The starting design is a 92-residue helical minibinder, and it has no well-defined place on its target, bacterial translation initiation factor IF-3. Every effect on binding described here is predicted by computer, as is every structure, and none is measured.

Target sequence: MRLCFFISGGVTIAKKQERVQVNESIVYQKLRVISQNGEQLGDMTLQAALNEAHSANLDLVLVADNPANPVAKIMDYGKYLFEQKKHKKEAKKNQKVQELKEVQLKLTTDEHDLSFKRKNTCKWLEDGNKVKVAIRFRGREMTYVDQGLEVMRKFAESCQDLAVIEKAPKLEGRNMLMFLAPKKAK

Starting binder sequence: SDERLLRLNRIKGGFFRMFGRQYGDPDLRRALERLAREFEDRPSLSPAEIRELLDEIARIREAAGALDPEERENIDTMLDILEARLRAALAQ

The two are predicted to dock like this:
């Protein structure tokens, strides 16, 4: 099944960056920890590793996603992403234009519709496309702008492993628009 | 109601946390996370607490000055919404 390949191989069939587990998103309860300086700190619980990283004002980042021997490193992950983002912006100046896909949400989008639209959005983001997320307000729905922000927040969170928010949700006329860009390099 | 206000505050807190993780400046990230914690679980704030939050917002805007214009606009959009709410509460 092609989808199963992509899900199970979402980690690297085309050498694309896989979703990185950071801090509380790490699924392992015990892991080997490496310090910022590369020293092996040994095996410890997830909570102990989190405490170690956070007391140093750093992050815990899973660098080996192996259930038999998970390894995490203490590092400034935000600084790493910031540097990568700057590098990506420089490279993008000289590159061909990505497509802009569009997804429409409703204030009352049910879970089945949301799941379908999230799946499509994730697929487009994995292919390197930007996604315009829109909510159109009609009639009395204009009194529920804050609910529109919540729908946008939940949608962005569901894609946060693959996307960054390029433009925050903003009401323009009767449409609330948010733009998502791919998180990982091509 | 208090439940509605808490939900609205947590929406804004969620965006601040996402931007903090997204932009990669560790000082800015921690400032945004601290800001979110200080308001998101409080349906009401004293005038002194509001003034402290407004001061923190001003510091965050200044720290965000080094970001790319689009990134700064995203933070400012959410900060403007929060600041307007806080100033309205002071006017009561």
């Amino acid at each position: 099944m092609r989808l199963c390949f992509f899900i199970s191989g979402g980690v690297t069939i085309a050498k694309k960056q896989e979703r990185v587990q950071v801090n509380e998103s790490i699924v392992y309860q015990k892991l080997r920890v490496i310090s910022q300086n590369g020293e092996q700190l040994g095996d410890m619980t997830l909570q102990a590793a989190l405490n170690e990283a956070h007391s140093a004002n750093l992050d815990l980042v899973l660098v080996a996603d192996n259930p038999a021997n998970p390894v995490a490193k203490i590092m400034d992950y935000g600084k790493y992403l910031f540097e990568q983002k700057k590098h990506k912006k420089e490279a993008k100046k000289n590159q061909k234009v990505q497509e802009l896909k569009e997804v429409q949400l409703k204030l009352t989008t049910d879970e089945h519709d949301l799941s379908f639209k999230r799946k499509n959005t994730c697929k487009w983001l994995e292919d390197g496309n930007k996604v315009k997320v829109a909510i159109r307000f009609r009639g009395r729905e204009m009194t529920y702008v804050d609910q529109g922000l919540e729908v946008m927040r939940k949608f962005a969170e569901s894609c946060q492993d693959l996307a960054v928010i390029e433009k925050a949700p903003k009401l323009e006329g009767r449409n609330m628009l948010m733009f998502l860009a791919p998180k990982k390099a091509k | 109601s208090d439940e509605r206000l808490l939900r609205l505050n947590r929406i804004k807190g969620g965006f601040f946390r996402m931007f903090g993780r997204q932009y990669g400046d560790p000082d800015l990230r921690r400032a945004l996370e601290r800001l979110a914690r200080e308001f998101e679980d409080r349906p009401s704030l004293s005038p002194a607490e509001i003034r402290e939050l407004l001061d923190e917002i001003a510091r965050i805007r200044e720290a965000a000055g080094a970001l790319d214009p689009e990134e700064r606009e995203n933070i400012d959009t959410m900060l403007d919404i929060l600041e307007a709410r806080l100033r309205a509460a002071l006017a009561q």

## Position 7

What does phenylalanine in place of Arg7 do in the binder's first helix, where the arginine has no reliable contacts to describe?

It is predicted to strengthen binding, and this variant becomes the best design so far. The ring rests against the target's Glu150, on a helix. A flat, rigid group may cover the glutamate's carbon stem better than a flexible, charged one.

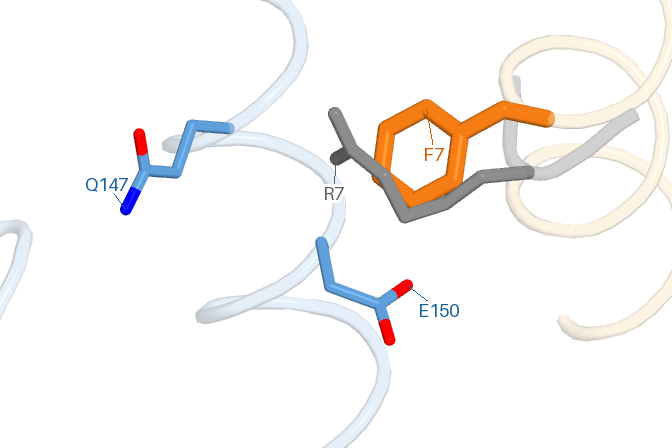
Phenylalanine in place of Arg7 near the target's Gln147 and Glu150, with the old side chain gray, the new one orange and target residues blue. Throughout, dashed lines are the polar contacts of just the one model drawn; the discussion ignores those that don't recur across predictions.

## Positions 11 and 77

The binder's Ile11 lies against the target's Leu149 and Glu150, and its Thr77, in the fourth helix, grazes Pro169. What follows from glutamine in place of Ile11 and valine in place of Thr77?

Predicted affinity falls sharply, and the binder loses its defined placement. A long polar amide may be a poor partner for Leu149, though the valine could also contribute.

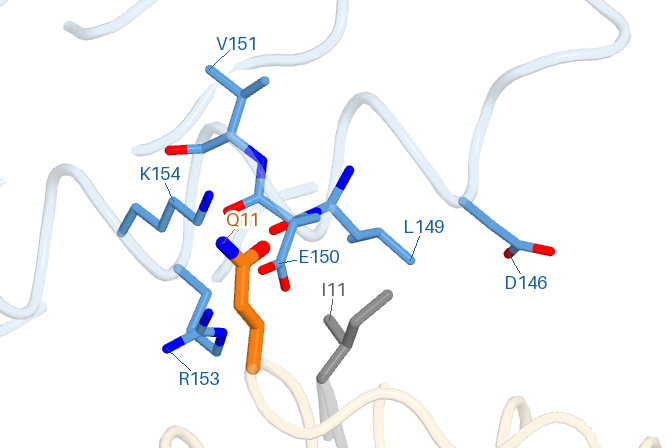
Glutamine in place of Ile11, with the target's Leu149, Glu150 and Arg153.

## Positions 10 and 73

The binder's Arg10 brushes the target's Arg153, while its Glu73 forms a salt bridge with Lys170. How does it fare with glutamate in place of Arg10 and glycine in place of Glu73?

Predicted affinity is essentially unchanged, and neither mutation is kept. Glu10 only brushes Arg153, and Gly73 makes no lasting contact. The salt bridge seems dispensable, unless the two effects cancel.

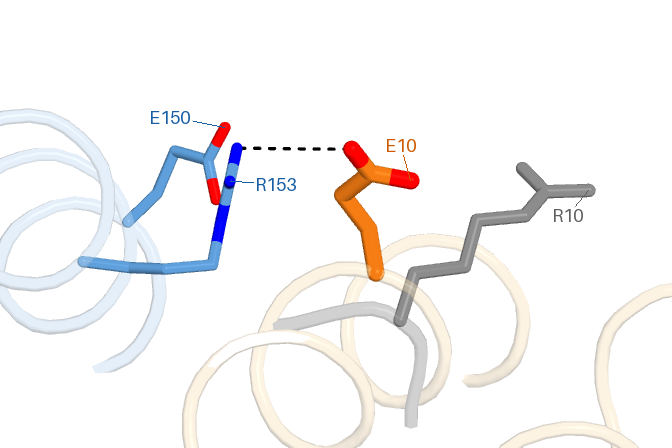
Glutamate in place of Arg10, with the target's Glu150 and Arg153.

## Position 62

What comes of alanine in place of Glu62, a residue in the binder's third helix that stays clear of the target?

The variant performs comparably in silico and is set aside. The alanine also stays clear, which probably explains the indifference.

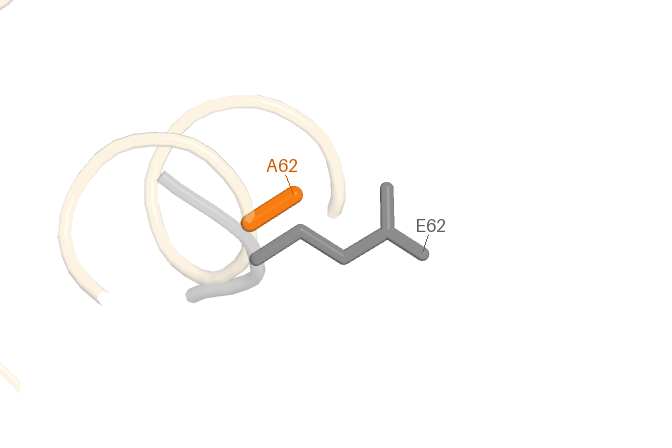
Alanine in place of Glu62, with no target residue close enough to draw.

## Position 74

Asn74, in the binder's fourth helix, hydrogen-bonds to the backbone of the target's Glu166 and Ala168 and nestles against Lys167 and Ala168. What happens with leucine in place of Asn74?

It is predicted to weaken binding greatly, and no clear binding arrangement remains. Leucine is similar in size but its side chain cannot form hydrogen bonds, so it probably leaves this stretch of backbone without partners.

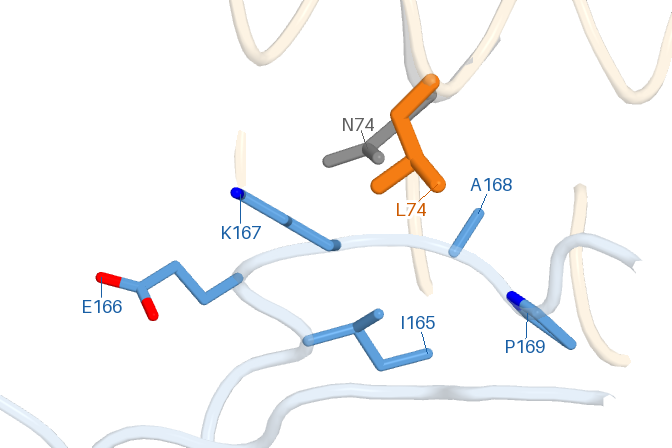
Leucine in place of Asn74, beside target residues Ile165 to Pro169.

## Positions 15 and 29

The binder's Phe15 sits among the target's Met152, Arg153, Ile165 and Pro169, while its Arg29, in the second helix, makes no lasting contact. What about tyrosine in place of Phe15 with glutamine in place of Arg29?

The variant underperforms in silico. Tyr15 hydrogen-bonds to the backbone of Leu149 and Arg153 but loses Met152. Elsewhere, the binder's Ile11 reaches Asp146 and its Asn74 bonds to the Ile165 backbone. Since Gln29 remains off the interface, the likelier cause is a hydroxyl in a largely oily pocket.

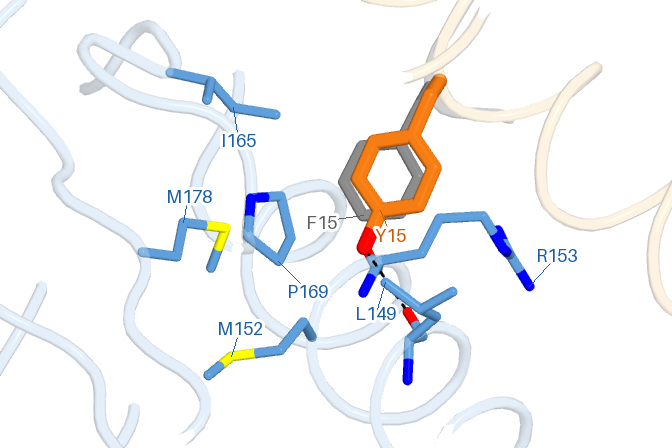
Tyrosine in place of Phe15, among the target's Leu149, Met152, Arg153, Ile165 and Pro169.

## Positions 22 and 74

The binder's Gln22 lies along the target's strand residues Val164 and Ile165 and hydrogen-bonds to the Ile165 backbone, while its Asn74 bonds to the Glu166 and Ala168 backbone. What do lysine in place of Gln22 and histidine in place of Asn74 bring?

Predicted affinity drops steeply, and the binder's position becomes uncertain. Both mutations remove amides that may suit this backbone in reach and geometry, but their effects cannot be separated.

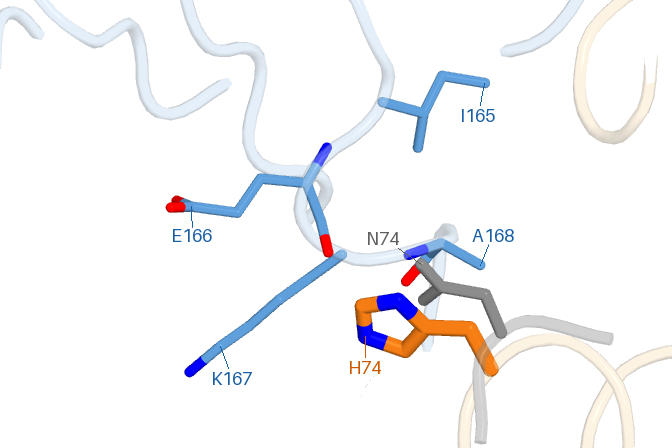
Histidine in place of Asn74, beside target residues Ile165 to Ala168.

## Position 15

How does methionine in place of Phe15 fare in the pocket where the binder's ring meets the target's Met152, Arg153, Ile165 and Pro169?

It underperforms badly in silico, with no dependable placement. Methionine is hydrophobic too, so the pocket seems to need the breadth and rigidity of a ring as well.

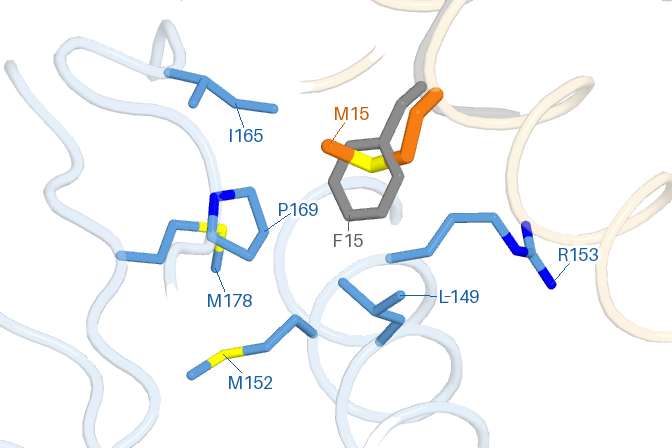
Methionine in place of Phe15, among the target's Met152, Arg153, Ile165 and Pro169.

## Position 8

The binder's Leu8 leans on the target's Asp146. What is the effect of arginine in place of Leu8?

It is predicted to weaken binding. The binder shifts, Arg8 finds no stable partner, and the binder's Arg4 loses its salt bridge with Asp146. Another positive charge here may disturb the existing arrangement around that aspartate.

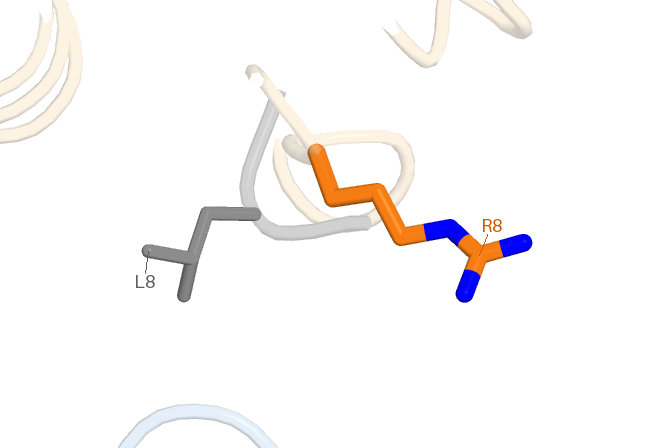
Arginine in place of Leu8, with no target residue close enough to draw.

## Positions 12 and 85

The binder's Lys12 grazes the target's Asp146 and Leu149, and its Arg85, in the fourth helix, forms a salt bridge with Asp146. What results from methionine in place of Lys12 and lysine in place of Arg85?

Predicted affinity rises markedly, and both mutations join Phe7 in the best design so far. Met12 just reaches Leu149, and Lys85 keeps the salt bridge. The binder's Phe7 now also rests on Asp146, while its Leu8 eases away. Less crowding of positive charge may help, but these modest changes do not fully explain the gain, and neither mutation can be credited alone.

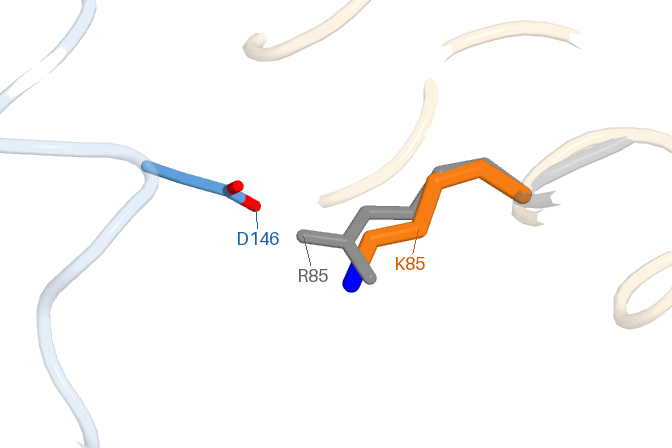
Lysine in place of Arg85, with the target's Asp146.

## Positions 8 and 11

The binder's Leu8 now only skims the target's Asp146 and Leu149, while its Ile11 presses against Leu149, Glu150 and Arg153. What about lysine in place of Leu8 with valine in place of Ile11?

The pair is predicted to weaken binding substantially. Lys8 lies against Asp146, and the shorter Val11 keeps Leu149 and Glu150 but loses Arg153. The binder's Phe19 gains Ala168, but its Phe7 loses both Asp146 and Glu150. Dislodging that ring may be the main cost, whichever mutation causes it.

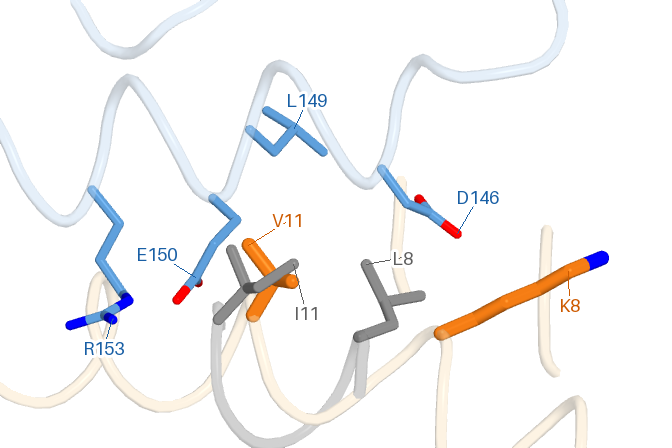
Lysine in place of Leu8 and valine in place of Ile11, with the target's Asp146, Leu149, Glu150 and Arg153.

## Position 61

Arg61, in the binder's third helix, has no persistent contact with the target. What does lysine in place of Arg61 do?

Predicted affinity holds level, and the mutation is not carried forward. Lysine keeps the charge and likewise finds no partner, so the interface probably feels little difference.

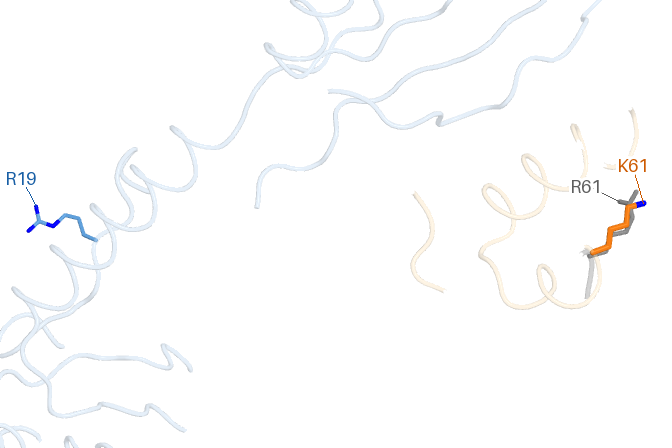
Lysine in place of Arg61, with the target's Arg19.

## Positions 11 and 15

The binder's Ile11 covers the target's Leu149, Glu150 and Arg153, and its Phe15 meets Met152, Arg153, Ile165 and Pro169. How do threonine in place of Ile11 and tryptophan in place of Phe15 perform?

They roughly match the best design so far in silico and are not kept. Thr11 loses Arg153 but stays against Leu149 and Glu150, hydrogen-bonding to the latter. Trp15 retains the pocket contacts, reaches Met178 and bonds to the Leu149 backbone. The binder's Arg4 gains a hydrogen bond to the Thr143 backbone, while its Arg21 loses one to Gln160. The pocket evidently has room for a larger ring, and gains may offset losses.

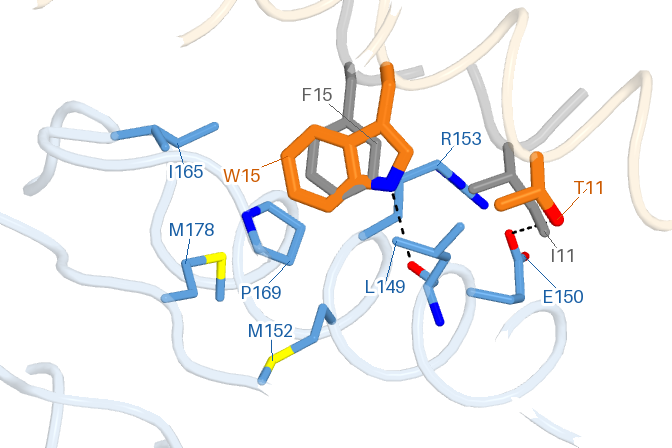
Threonine in place of Ile11 and tryptophan in place of Phe15, with the target's Leu149, Glu150, Met152, Ile165 and Met178.

## Positions 73 and 76

The binder's Glu73 now only grazes the target's Lys170, and its Asp76 has no regular partner on the target. What follows from arginine in place of Glu73 and tyrosine in place of Asp76?

Predicted affinity hardly moves, and the variant is set aside. Neither new side chain engages the target, which suggests both positions lie outside the working interface.

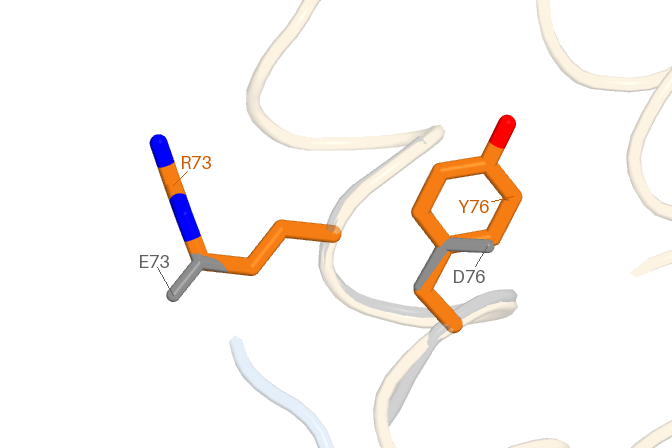
Arginine in place of Glu73 and tyrosine in place of Asp76, with no target residue close enough to draw.

## Position 15

What happens with aspartate in place of Phe15, the binder's ring among the target's Met152, Arg153, Ile165 and Pro169?

Predicted affinity plunges, and the binder no longer settles in a definite place. Despite the nearby Arg153, a short, charged side chain would probably leave the pocket unfilled and be costly to bury.

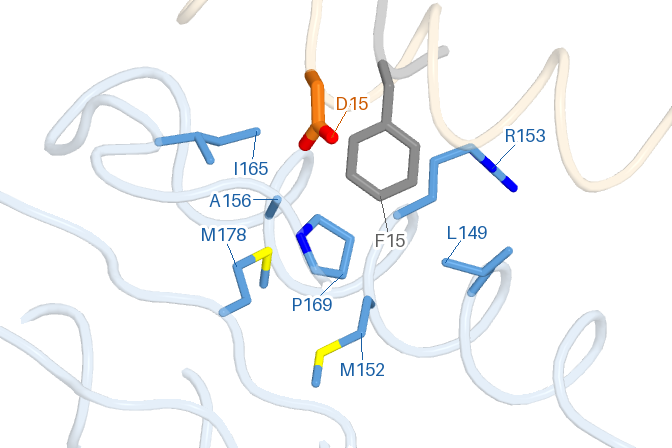
Aspartate in place of Phe15, among the target's Met152, Arg153, Ile165 and Pro169.

## Positions 19 and 73

The binder's Phe19 rests on the target's Ile165, and its Glu73 skims Lys170. What do tyrosine in place of Phe19 and histidine in place of Glu73 bring?

The variant underperforms by a wide margin in silico. Tyr19 still meets Ile165, His73 makes no lasting contact, and the binder's Asn74 no longer nestles against Ala168. Earlier variants tolerate losing Glu73, which casts suspicion on the tyrosine, but the contacts explain little of so large a drop.

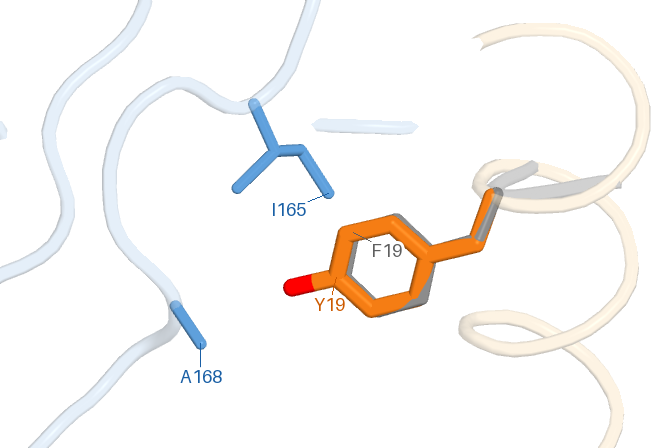
Tyrosine in place of Phe19, with the target's Ile165 and Ala168.

## Positions 11 and 73

With the binder's Ile11 against the target's Leu149, Glu150 and Arg153, and its Glu73 brushing Lys170, what comes of histidine in place of Ile11 and arginine in place of Glu73?

Predicted affinity falls. His11 keeps Leu149 and Glu150 but trades Arg153 for Asp146, and Arg73 does not engage the target. Arg73 also appears in an earlier neutral variant, so histidine is the likelier cause, perhaps fitting less well than a compact, branched side chain.

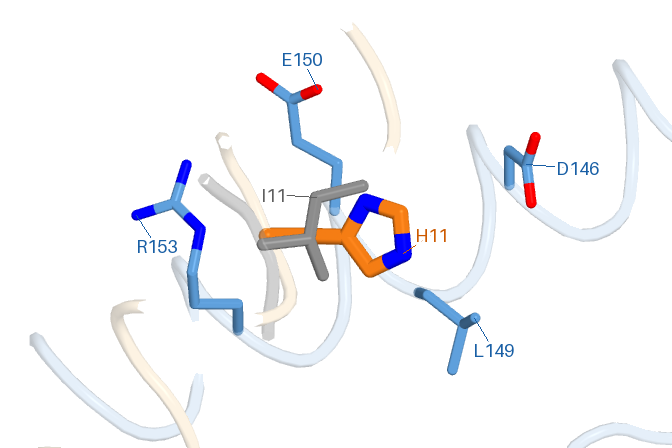
Histidine in place of Ile11, with the target's Asp146, Leu149, Glu150 and Arg153.

## What the predictions favor

The best design overall carries phenylalanine in place of Arg7, methionine in place of Lys12 and lysine in place of Arg85. It far outperforms the starting design in silico and has a well-defined modelled interface.

Final binder sequence: SDERLLFLNRIMGGFFRMFGRQYGDPDLRRALERLAREFEDRPSLSPAEIRELLDEIARIREAAGALDPEERENIDTMLDILEAKLRAALAQ

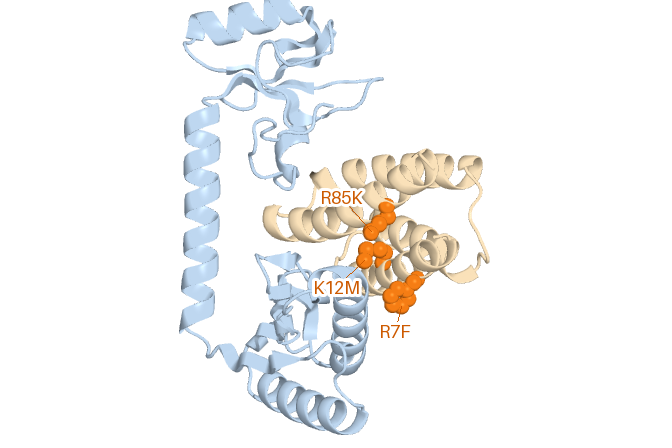
The final complex, with the target pale blue, the binder pale orange and side chains that differ from the start as orange spheres.

The predictions favor a binder whose first and fourth helices cover the target's helix from Asp146 to Gln160 and the adjoining strand and loop. At its center they favor an aromatic ring at binder position 15, between Met152, Arg153, Ile165 and Pro169. Phenylalanine suits it, and tryptophan is tolerated alongside Thr11. They also favor a ring at 7 over Asp146 and Glu150, isoleucine at 11 over Leu149, and methionine at 12 together with lysine at 85, which pairs with Asp146.

Along the target's strand and loop, the favored side chains are the amides of the binder's Asn74 and, less certainly, Gln22, which hydrogen-bond to backbone. The binder's Met18, Phe19, Met78 and Ile81 add hydrophobic cover, and its Arg21 bonds to Gln160, though none is tested alone.

The predictions argue against methionine or aspartate at 15, leucine at 74 and a positive charge at 8. On the weaker evidence of paired mutations, they also disfavor tyrosine at 15 or 19 and glutamine, valine or histidine at 11.